Client: The target is a DUF721 domain-containing protein from Pseudomonadota, perhaps one domain of a longer protein. The binder is a nanobody, and both chains are numbered sequentially.
Target sequence: MRQLIANPSSILYRLLQHSQTLEQLDNWLQASLPIPLQQHCYIANLRNNTLVVHTDSSLWATRLRYLTPELLYRWQQEKSMPTIDKIEIRIRPLGTSIKLSLS
Starting nanobody: EVQLVESGGGTVQPGGSLRLSCEVSGTIFSIYFMGWDRQAPGKQRELVATIASDGRTDYADSVKGRFAISRDKDKNTVYLEMNNLKPEDTAVYYCDVVVFDRSRGRFIFSWGQGTQVTVSS

Structure prediction before any mutation:
């Protein structure tokens, strides 16, 4: 999205803004992690200054949790990032969206 | 530079046991976790066991109850005890480590060269 202009649908505008924010956060997360962890986690949501990250196994969740204090510290150094107070890690081997898409 | 040297691989009959070792050297950095990955022919690499700096362990479902990861507290050495081995455990096993380089403010993820484990009758 090169430029956002006021539009007649505030719902569509808010959805586009939220999606762009999540993509920006995912790019930062991927850039901050070593390659193997990059492949096993992704941003699911940002709520109440809590970043929700999904991972595909308990093994990768265990590893990611030990990295979160340094990730938060490093993200504090970035001027363009939203405020994040906490990282919450959830395990989603199949993802809820896959199940819902079948229904 | 972080260096990892695996040993203990080999050929064993089904039901047998092996103990893999991995010595991590060349680092003065804090180790966050160590682990073992494996890759069988035609399959994707998978993490099979991990041990965190505080001693907590976790395992893939396919090896739980048969494999045990441990770490020597006085050395940067990690072990994988593999018991009741099955033909599907045949793979190259890689040791891994994640350290934090405080002087550069970076995580470093490293693997060894791997050691072959073959389970055949």
């Amino acid at each position: 999205m090169r430029q956002l202009i006021a539009n007649p649908s505030s719902i569509l505008y808010r959805l586009l803004q939220h999606s762009q924010t999540l993509e920006q956060l995912d790019n930062w997360l991927q850039a901050s992690l070593p390659i193997p962890l990059q492949q096993h986690c992704y941003i699911a949501n940002l709520r109440n200054n809590t970043l929700v990250v999904h991972t595909d196994s308990s093994l990768w969740a265990t590893r990611l949790r030990y990295l979160t204090p340094e990730l938060l510290y490093r993200w504090q150094q970035e001027k363009s990032m939203p405020t994040i107070d906490k990282i919450e890690i959830r395990i989603r081997p199949l993802g809820t969206s896959i199940k819902l898409s079948l229904s | 530079e972080v260096q990892l040297v695996e040993s203990g691989g080999g050929t064993v009959q089904p039901g047998g046991s092996l103990r893999l070792s991995c010595e991590v050297s060349g680092t003065i950095f804090s180790i966050y976790f160590m682990g073992w990955d494996r890759q069988a022919p035609g399959k994707q690499r998978e993490l099979v066991a991990t041990i965190a700096s505080d001693g907590r362990t976790d395992y893939a479902d396919s090896v739980k109850g048969r494999f045990a990861i441990s770490r020597d507290k006085d050395k940067n050495t990690v072990y994988l005890e593999m018991n009741n081995l099955k033909p599907e455990d045949t793979a190259v096993y890689y040791c891994d480590v994640v350290v934090f380089d405080r002087s550069r403010g970076r995580f470093i993820f490293s693997w060894g060269q791997g050691t072959q484990v073959t389970v055949s009758s």
What does the site look like?

Consultant: It is mostly helical, with a short loop at Leu33 and Pro34. Greasy residues (Pro34, Pro36, Leu37, Leu59, Trp60, Leu67) sit beside polar and charged ones (Arg63, Tyr66, Glu70, Arg74). In the starting model, the nanobody's Phe33, Phe107 and Phe109 cover greasy parts, while its Asp96 forms a salt bridge with the target's Arg63. Every structure and every verdict here is computed from a modelled interface, not measured, so real binding remains unknown.

Client: The first step puts leucine in place of Val98, in CDR3. Val98 only grazes the target's Leu67. Stronger binder, weaker binder, or no change?

Consultant: Stronger binder, by prediction, so this becomes the parent sequence. Leu98 packs against the target's Pro34, Leu37 and Leu67. The likely reason is that a longer greasy side chain covers more of this greasy patch.

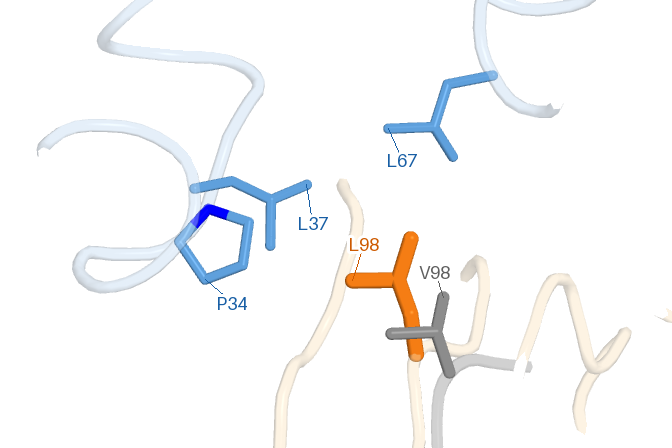
Leucine in place of Val98, with the old side chain in gray, the new one in orange and the target's Pro34, Leu37 and Leu67 in blue. Throughout, dashed lines are the polar contacts of just the one model drawn; only those that persist from model to model count as bonds in the text.

Client: Next come two CDR3 replacements together: threonine in place of Val99, which has no steady target contact, and glutamine in place of Phe100, which packs on the target's Glu70 and Arg74. Does the pair gain or lose affinity relative to the parent sequence?

Consultant: It is predicted to gain affinity, and it becomes the new parent sequence. Thr99 still has no steady contact, and Gln100 touches Glu70 and Arg74 only lightly. Meanwhile the binder's Arg104 forms a salt bridge with Glu70 and packs on Tyr73. Polar and charged groups probably suit this charged edge, but the two replacements can't be credited separately.

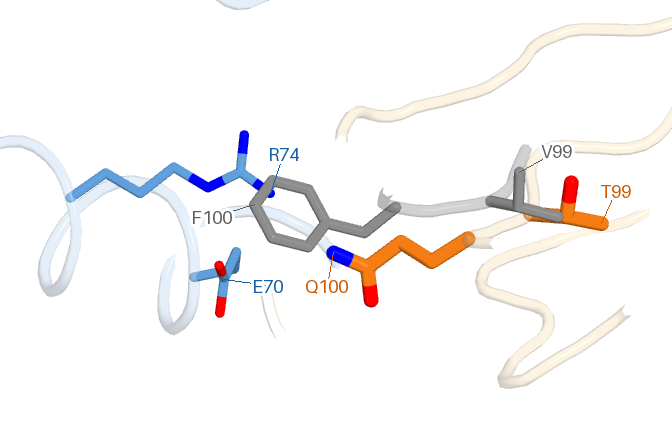
Threonine in place of Val99 and glutamine in place of Phe100, with the target's Glu70 and Arg74.

Client: Now glutamic acid in place of Phe33, in CDR1, with leucine in place of Asp58, in CDR2. Phe33 packs on the target's Leu37, Arg63 and Leu67; Asp58 hydrogen-bonds to Ser58 and to the backbone of Leu59. Does this hurt binding?

Consultant: Yes, the prediction is much weaker binding, and the parent sequence stays. The model no longer places the binder reliably, so there are no new contacts to read. The pair swaps a greasy group for a charged one and a charged group for a greasy one, which probably mismatches both spots, though the damage can't be apportioned.

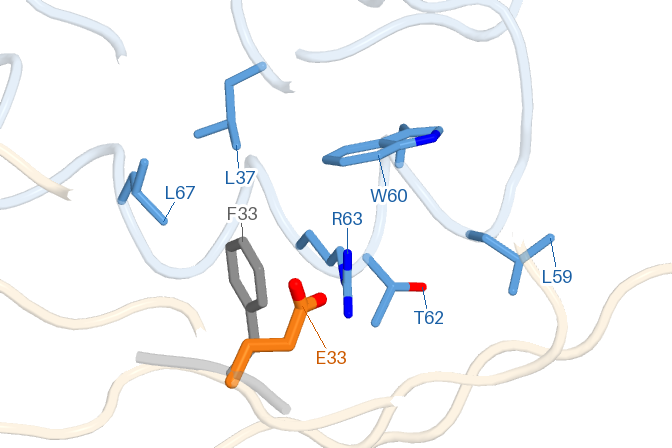
Glutamic acid in place of Phe33, laid onto the earlier design's pose, with target residues including Leu37, Arg63 and Leu67.

Client: What about valine in place of Leu98, which packs on the target's Pro34 and Leu67? Stronger, weaker, or no change?

Consultant: Much weaker, by prediction; the parent sequence stays. Val98 just brushes Leu67. Phe33 also loses Leu37, and the backbone of the binder's Met34 loses a hydrogen bond to Arg63. The shorter side chain probably fills the patch less well.

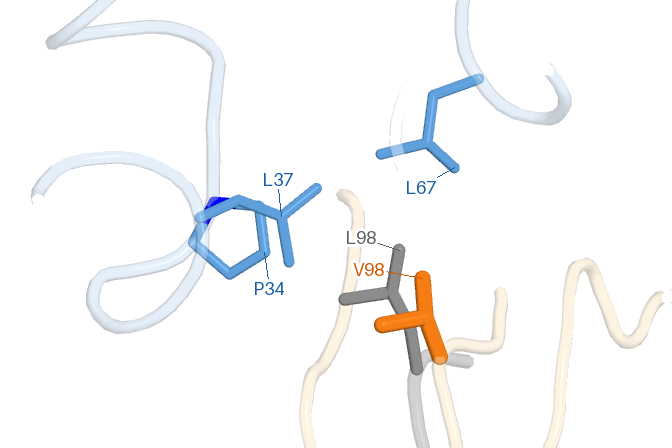
Valine in place of Leu98, with the target's Pro34, Leu37 and Leu67.

Client: Further along CDR3, alanine in place of Phe109. The phenylalanine packs on the target's Pro34, Pro36 and Leu37. Is affinity gained or lost?

Consultant: A large loss is predicted, so the parent sequence is kept. No trustworthy placement of the binder comes out of the model. Alanine is too small to replace the greasy surface of the ring, which is the likely problem.

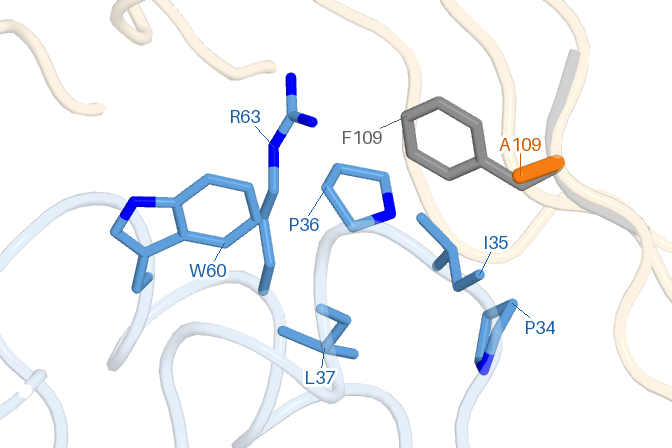
Alanine in place of Phe109, with target residues including Pro34, Pro36 and Leu37.

Client: Then arginine in place of Asp58 alone, which has the same contacts with Ser58 and Leu59 as before. Does it hurt binding?

Consultant: Yes, badly, according to the prediction, and the parent sequence stands. Arg58 finds no steady target contact, and Met34's backbone bond to Arg63 disappears. Arginine is larger and reverses the charge, which probably doesn't suit a spot with the target's Arg63 nearby.

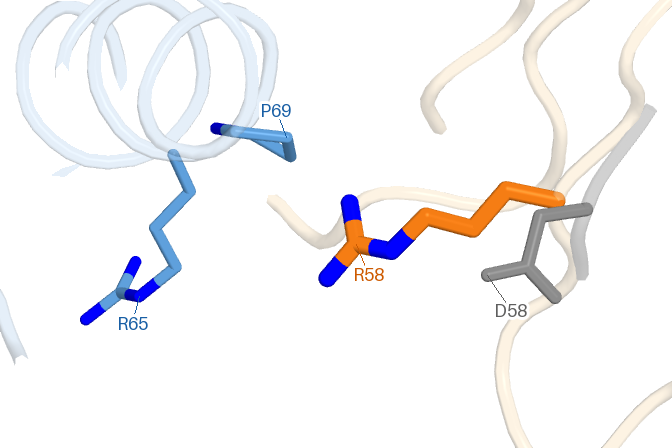
Arginine in place of Asp58, with the old binder laid onto the new pose and the target's Arg65 and Pro69.

Client: The next step pairs isoleucine in place of Phe33, which packs on the target's Leu37, Arg63 and Leu67, with glutamic acid in place of Tyr59, a CDR2 residue that lightly touches Leu59. Which bin?

Consultant: Weaker binder, by prediction; no change to the parent sequence. Ile33 packs on Arg63 and Tyr66 but misses both leucines, while Glu59 touches Leu59 as lightly as the tyrosine did. Loss of the aromatic ring at 33 may contribute, but the pair doesn't isolate it.

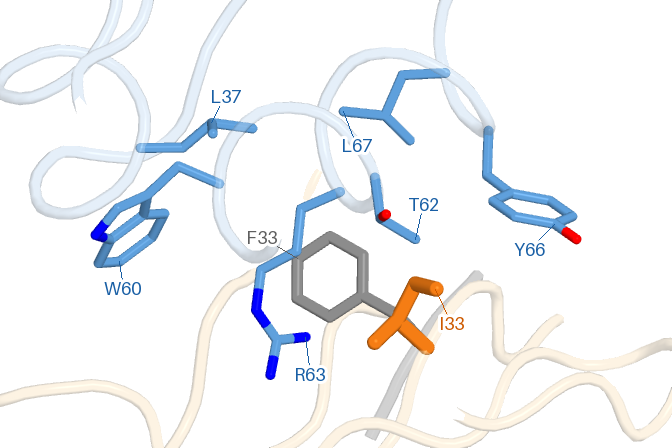
Isoleucine in place of Phe33, with target residues including Leu37, Arg63, Tyr66 and Leu67.

Client: Lysine in place of Phe33, then, with nothing else altered and the same old contacts at stake. Gain or loss?

Consultant: A large predicted loss of affinity, and the parent sequence remains. The binder has no dependable modelled position. A positive charge probably sits poorly among leucines and close to the target's own Arg63.

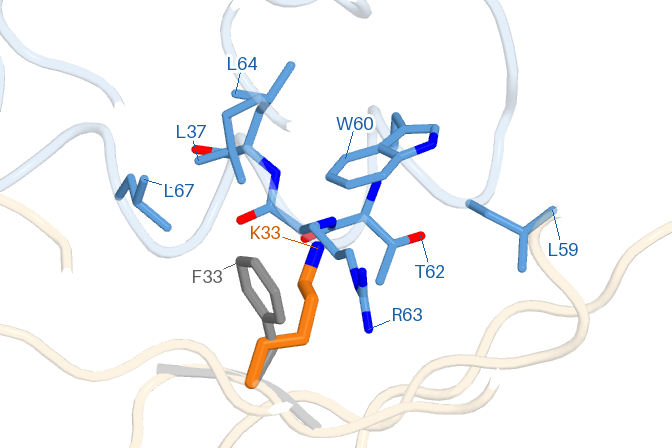
Lysine in place of Phe33, laid onto the earlier design's pose, with target residues including Leu37, Arg63 and Leu67.

Client: And leucine in place of Phe33, again giving up the ring that packs on Leu37, Arg63 and Leu67? Does that hurt?

Consultant: Yes, the prediction is far weaker binding, and the parent sequence holds. Leu33 packs on Arg63 and Tyr66 instead, and the binder's Thr50 loses its hydrogen bond to Arg63. Being greasy is apparently not enough here; the aromatic ring seems to matter.

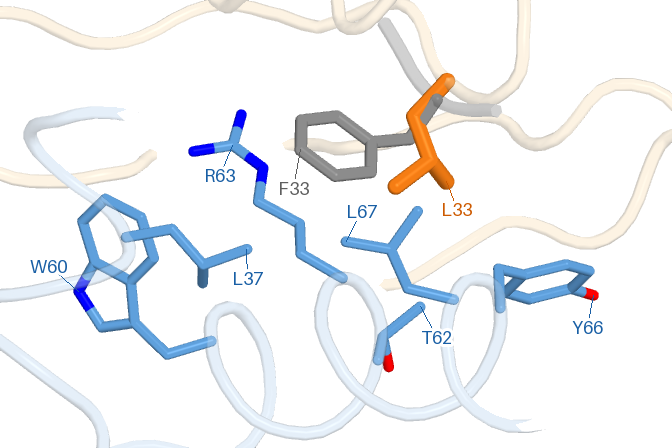
Leucine in place of Phe33, with target residues including Leu37, Arg63, Tyr66 and Leu67.

Client: Alanine in place of Phe33 removes most of that same side chain. Stronger, weaker, or unchanged?

Consultant: Weaker, by prediction, though not by as much as with leucine; the parent sequence stays. Ala33 merely grazes Arg63, while Leu98 and Phe109 now pack on it. Losing the ring's bulk likely costs contact, but the contacts don't explain why alanine fares less badly than leucine.

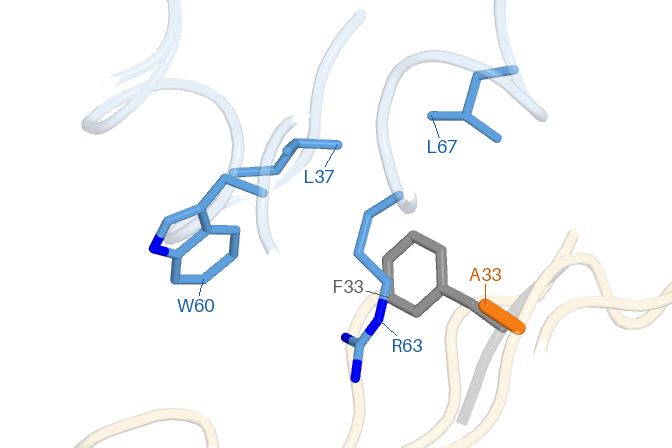
Alanine in place of Phe33, with the target's Leu37, Trp60, Arg63 and Leu67.

Client: Back to CDR3, with isoleucine in place of Leu98, which packs on the target's Pro34 and Leu67. Is affinity gained or lost?

Consultant: Lost, and by a wide margin in the prediction, so the parent sequence is retained. The whole pose shifts. Ile98 packs on Arg63 and Leu67 but not Pro34, and Phe33 moves off Leu37 and Leu67 onto Tyr66. The two side chains are equally greasy, so the difference in shape is the probable cause.

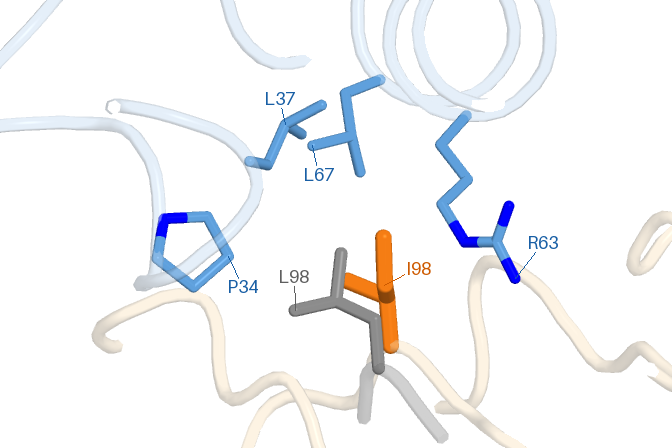
Isoleucine in place of Leu98, with the target's Pro34, Leu37, Arg63 and Leu67.

Client: In CDR2, glycine in place of Ala52, which packs on the target's Tyr66. Does it hurt binding?

Consultant: No, it is predicted to help, and it becomes the parent sequence. Yet Gly52 only skims Tyr66, and Thr50 no longer packs on Leu59. The listed contacts don't explain the gain.

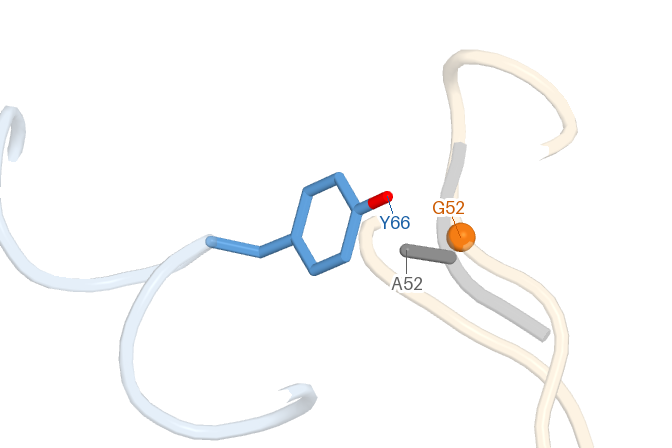
Glycine in place of Ala52, with the target's Tyr66.

Client: On this new parent sequence, methionine in place of Phe33, which now packs on the target's Arg63 and Leu67. Which bin?

Consultant: Weaker binder, and by a lot, in the prediction; the parent sequence stays. Met33 packs on Thr62, Arg63 and Tyr66 but not Leu67, and Thr50 loses its contacts with Arg63. Methionine is greasy and fairly large but not aromatic, which again points to the ring.

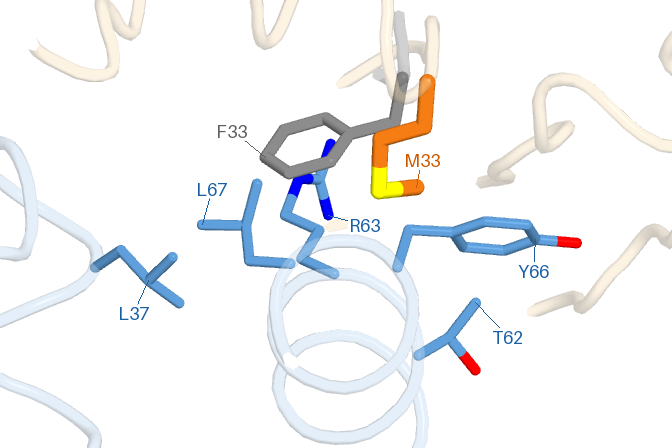
Methionine in place of Phe33, with the target's Leu37, Thr62, Arg63, Tyr66 and Leu67.

Client: Next, tyrosine in place of Thr50, in CDR2. The threonine packs on and hydrogen-bonds to the target's Arg63. Gain or loss?

Consultant: A large loss of affinity is predicted, leaving the parent sequence as it is. Tyr50 reaches Leu59, Thr62 and Tyr66, but its contacts with Arg63 are gone and Phe33 comes off Leu67. The much bulkier side chain probably displaces its neighbors.

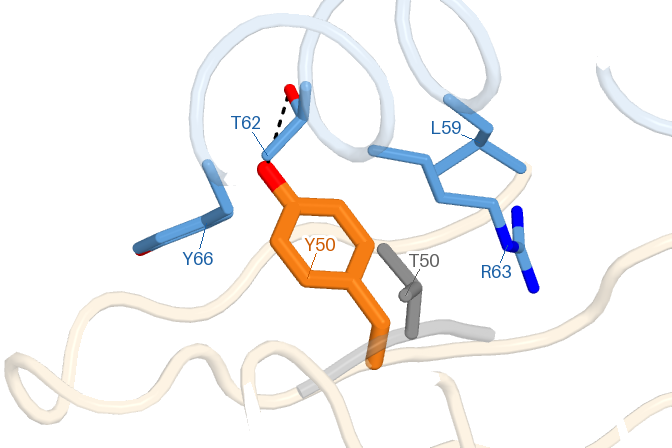
Tyrosine in place of Thr50, with the target's Leu59, Thr62, Arg63 and Tyr66.

Client: Another pair: alanine in place of Ser53, which lightly touches the target's Tyr66, and tyrosine in place of Asp96, which forms the salt bridge with Arg63. Does this hurt?

Consultant: Yes, severely, by prediction; the parent sequence is unchanged. Neither new residue has a steady target contact. The binder's Asp37 picks up a salt bridge with Arg63, but that doesn't rescue the prediction. Uncharged tyrosine can't replace the lost charge pairing, a likely factor, though the pair leaves the blame shared.

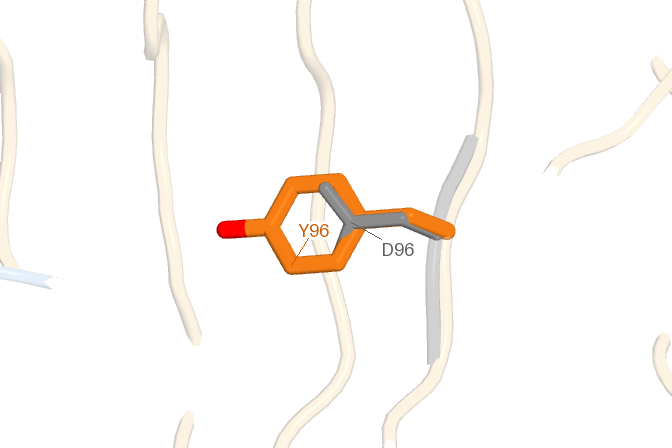
Tyrosine in place of Asp96, with the old binder laid onto the new pose and no target residue close enough to be drawn.

Client: Isoleucine in place of Asp54, in CDR2, where the aspartic acid hydrogen-bonds to and packs on the target's Tyr66. Stronger, weaker, or no change?

Consultant: Much weaker, by prediction, and the parent sequence stays. The model gives no binding pose it can stand behind. Isoleucine's side chain can't hydrogen-bond, so losing that link to Tyr66 is the probable reason.

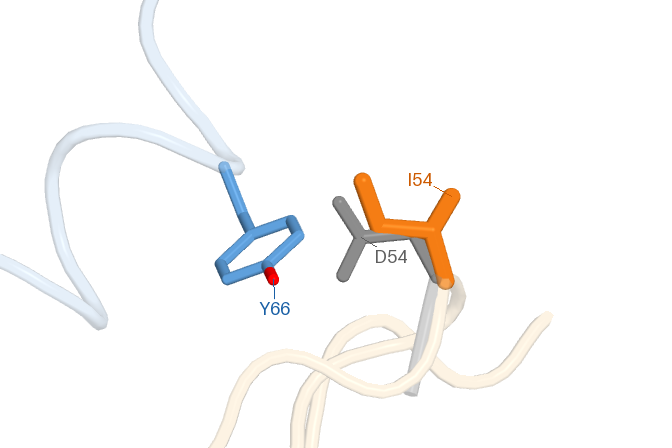
Isoleucine in place of Asp54, laid onto the earlier design's pose, with the target's Tyr66.

Client: Finally, two CDR1 replacements: phenylalanine in place of Tyr32, which packs on the target's Tyr66 and Leu67, and serine in place of Gly35, which lightly touches Arg63. Gain or loss?

Consultant: A large predicted loss, so the parent sequence survives. Phe32 packs on Leu67 and Glu70, and Ser35 gains a hydrogen bond to Arg63. However, Thr50 and Asp54 lose theirs to Arg63 and Tyr66. The new bond evidently doesn't compensate, and the two replacements can't be separated.

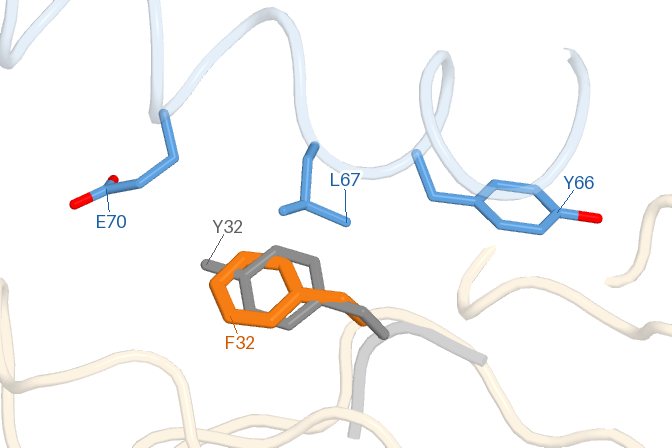
Phenylalanine in place of Tyr32, with the target's Tyr66, Leu67 and Glu70.

Client: So which sequence comes out best?

Consultant: The one with Gly52, Leu98, Thr99 and Gln100. It is predicted to bind far better than the starting design, with moderate confidence in its modelled interface.
Best design: EVQLVESGGGTVQPGGSLRLSCEVSGTIFSIYFMGWDRQAPGKQRELVATIGSDGRTDYADSVKGRFAISRDKDKNTVYLEMNNLKPEDTAVYYCDVLTQDRSRGRFIFSWGQGTQVTVSS

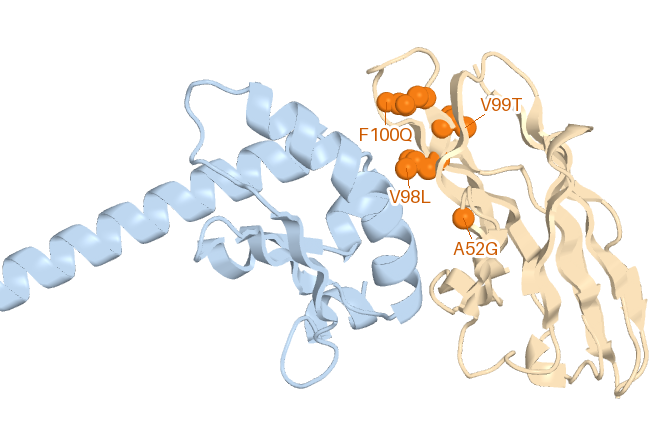
The whole final complex, with the target in pale blue, the binder in pale orange and the side chains that differ from the start as orange spheres.

Client: What does this target want from a binder?

Consultant: The predictions favor an aromatic, greasy core with polar anchors around it. Position 33 wants phenylalanine: lysine, leucine, methionine and alanine all do worse alone, and glutamic acid and isoleucine do worse within pairs. Position 98 wants leucine, since both valine and isoleucine fall well short. Position 109 needs far more bulk than alanine, and phenylalanine serves it well.

Around that core, keep Asp54 for Tyr66, Asp58 near Ser58, Leu59 and Thr62, and the small, polar Thr50 beside Arg63. Asp96 probably matters for its salt bridge with Arg63, but it was only replaced alongside Ser53. Tyr32 and Gly35 are also best left alone, with the same doubt. Glycine is favored at 52, for reasons the contacts don't show.

Near Glu70, Thr99 and Gln100 are favored as a pair, with Arg104 supplying the opposite charge. Avoid putting a positive charge at 33 or 58, bulk at 50, or a greasy side chain at 54. Phe107, Leu47 and Trp111 also touch the target, but they were never varied, so their importance is untested.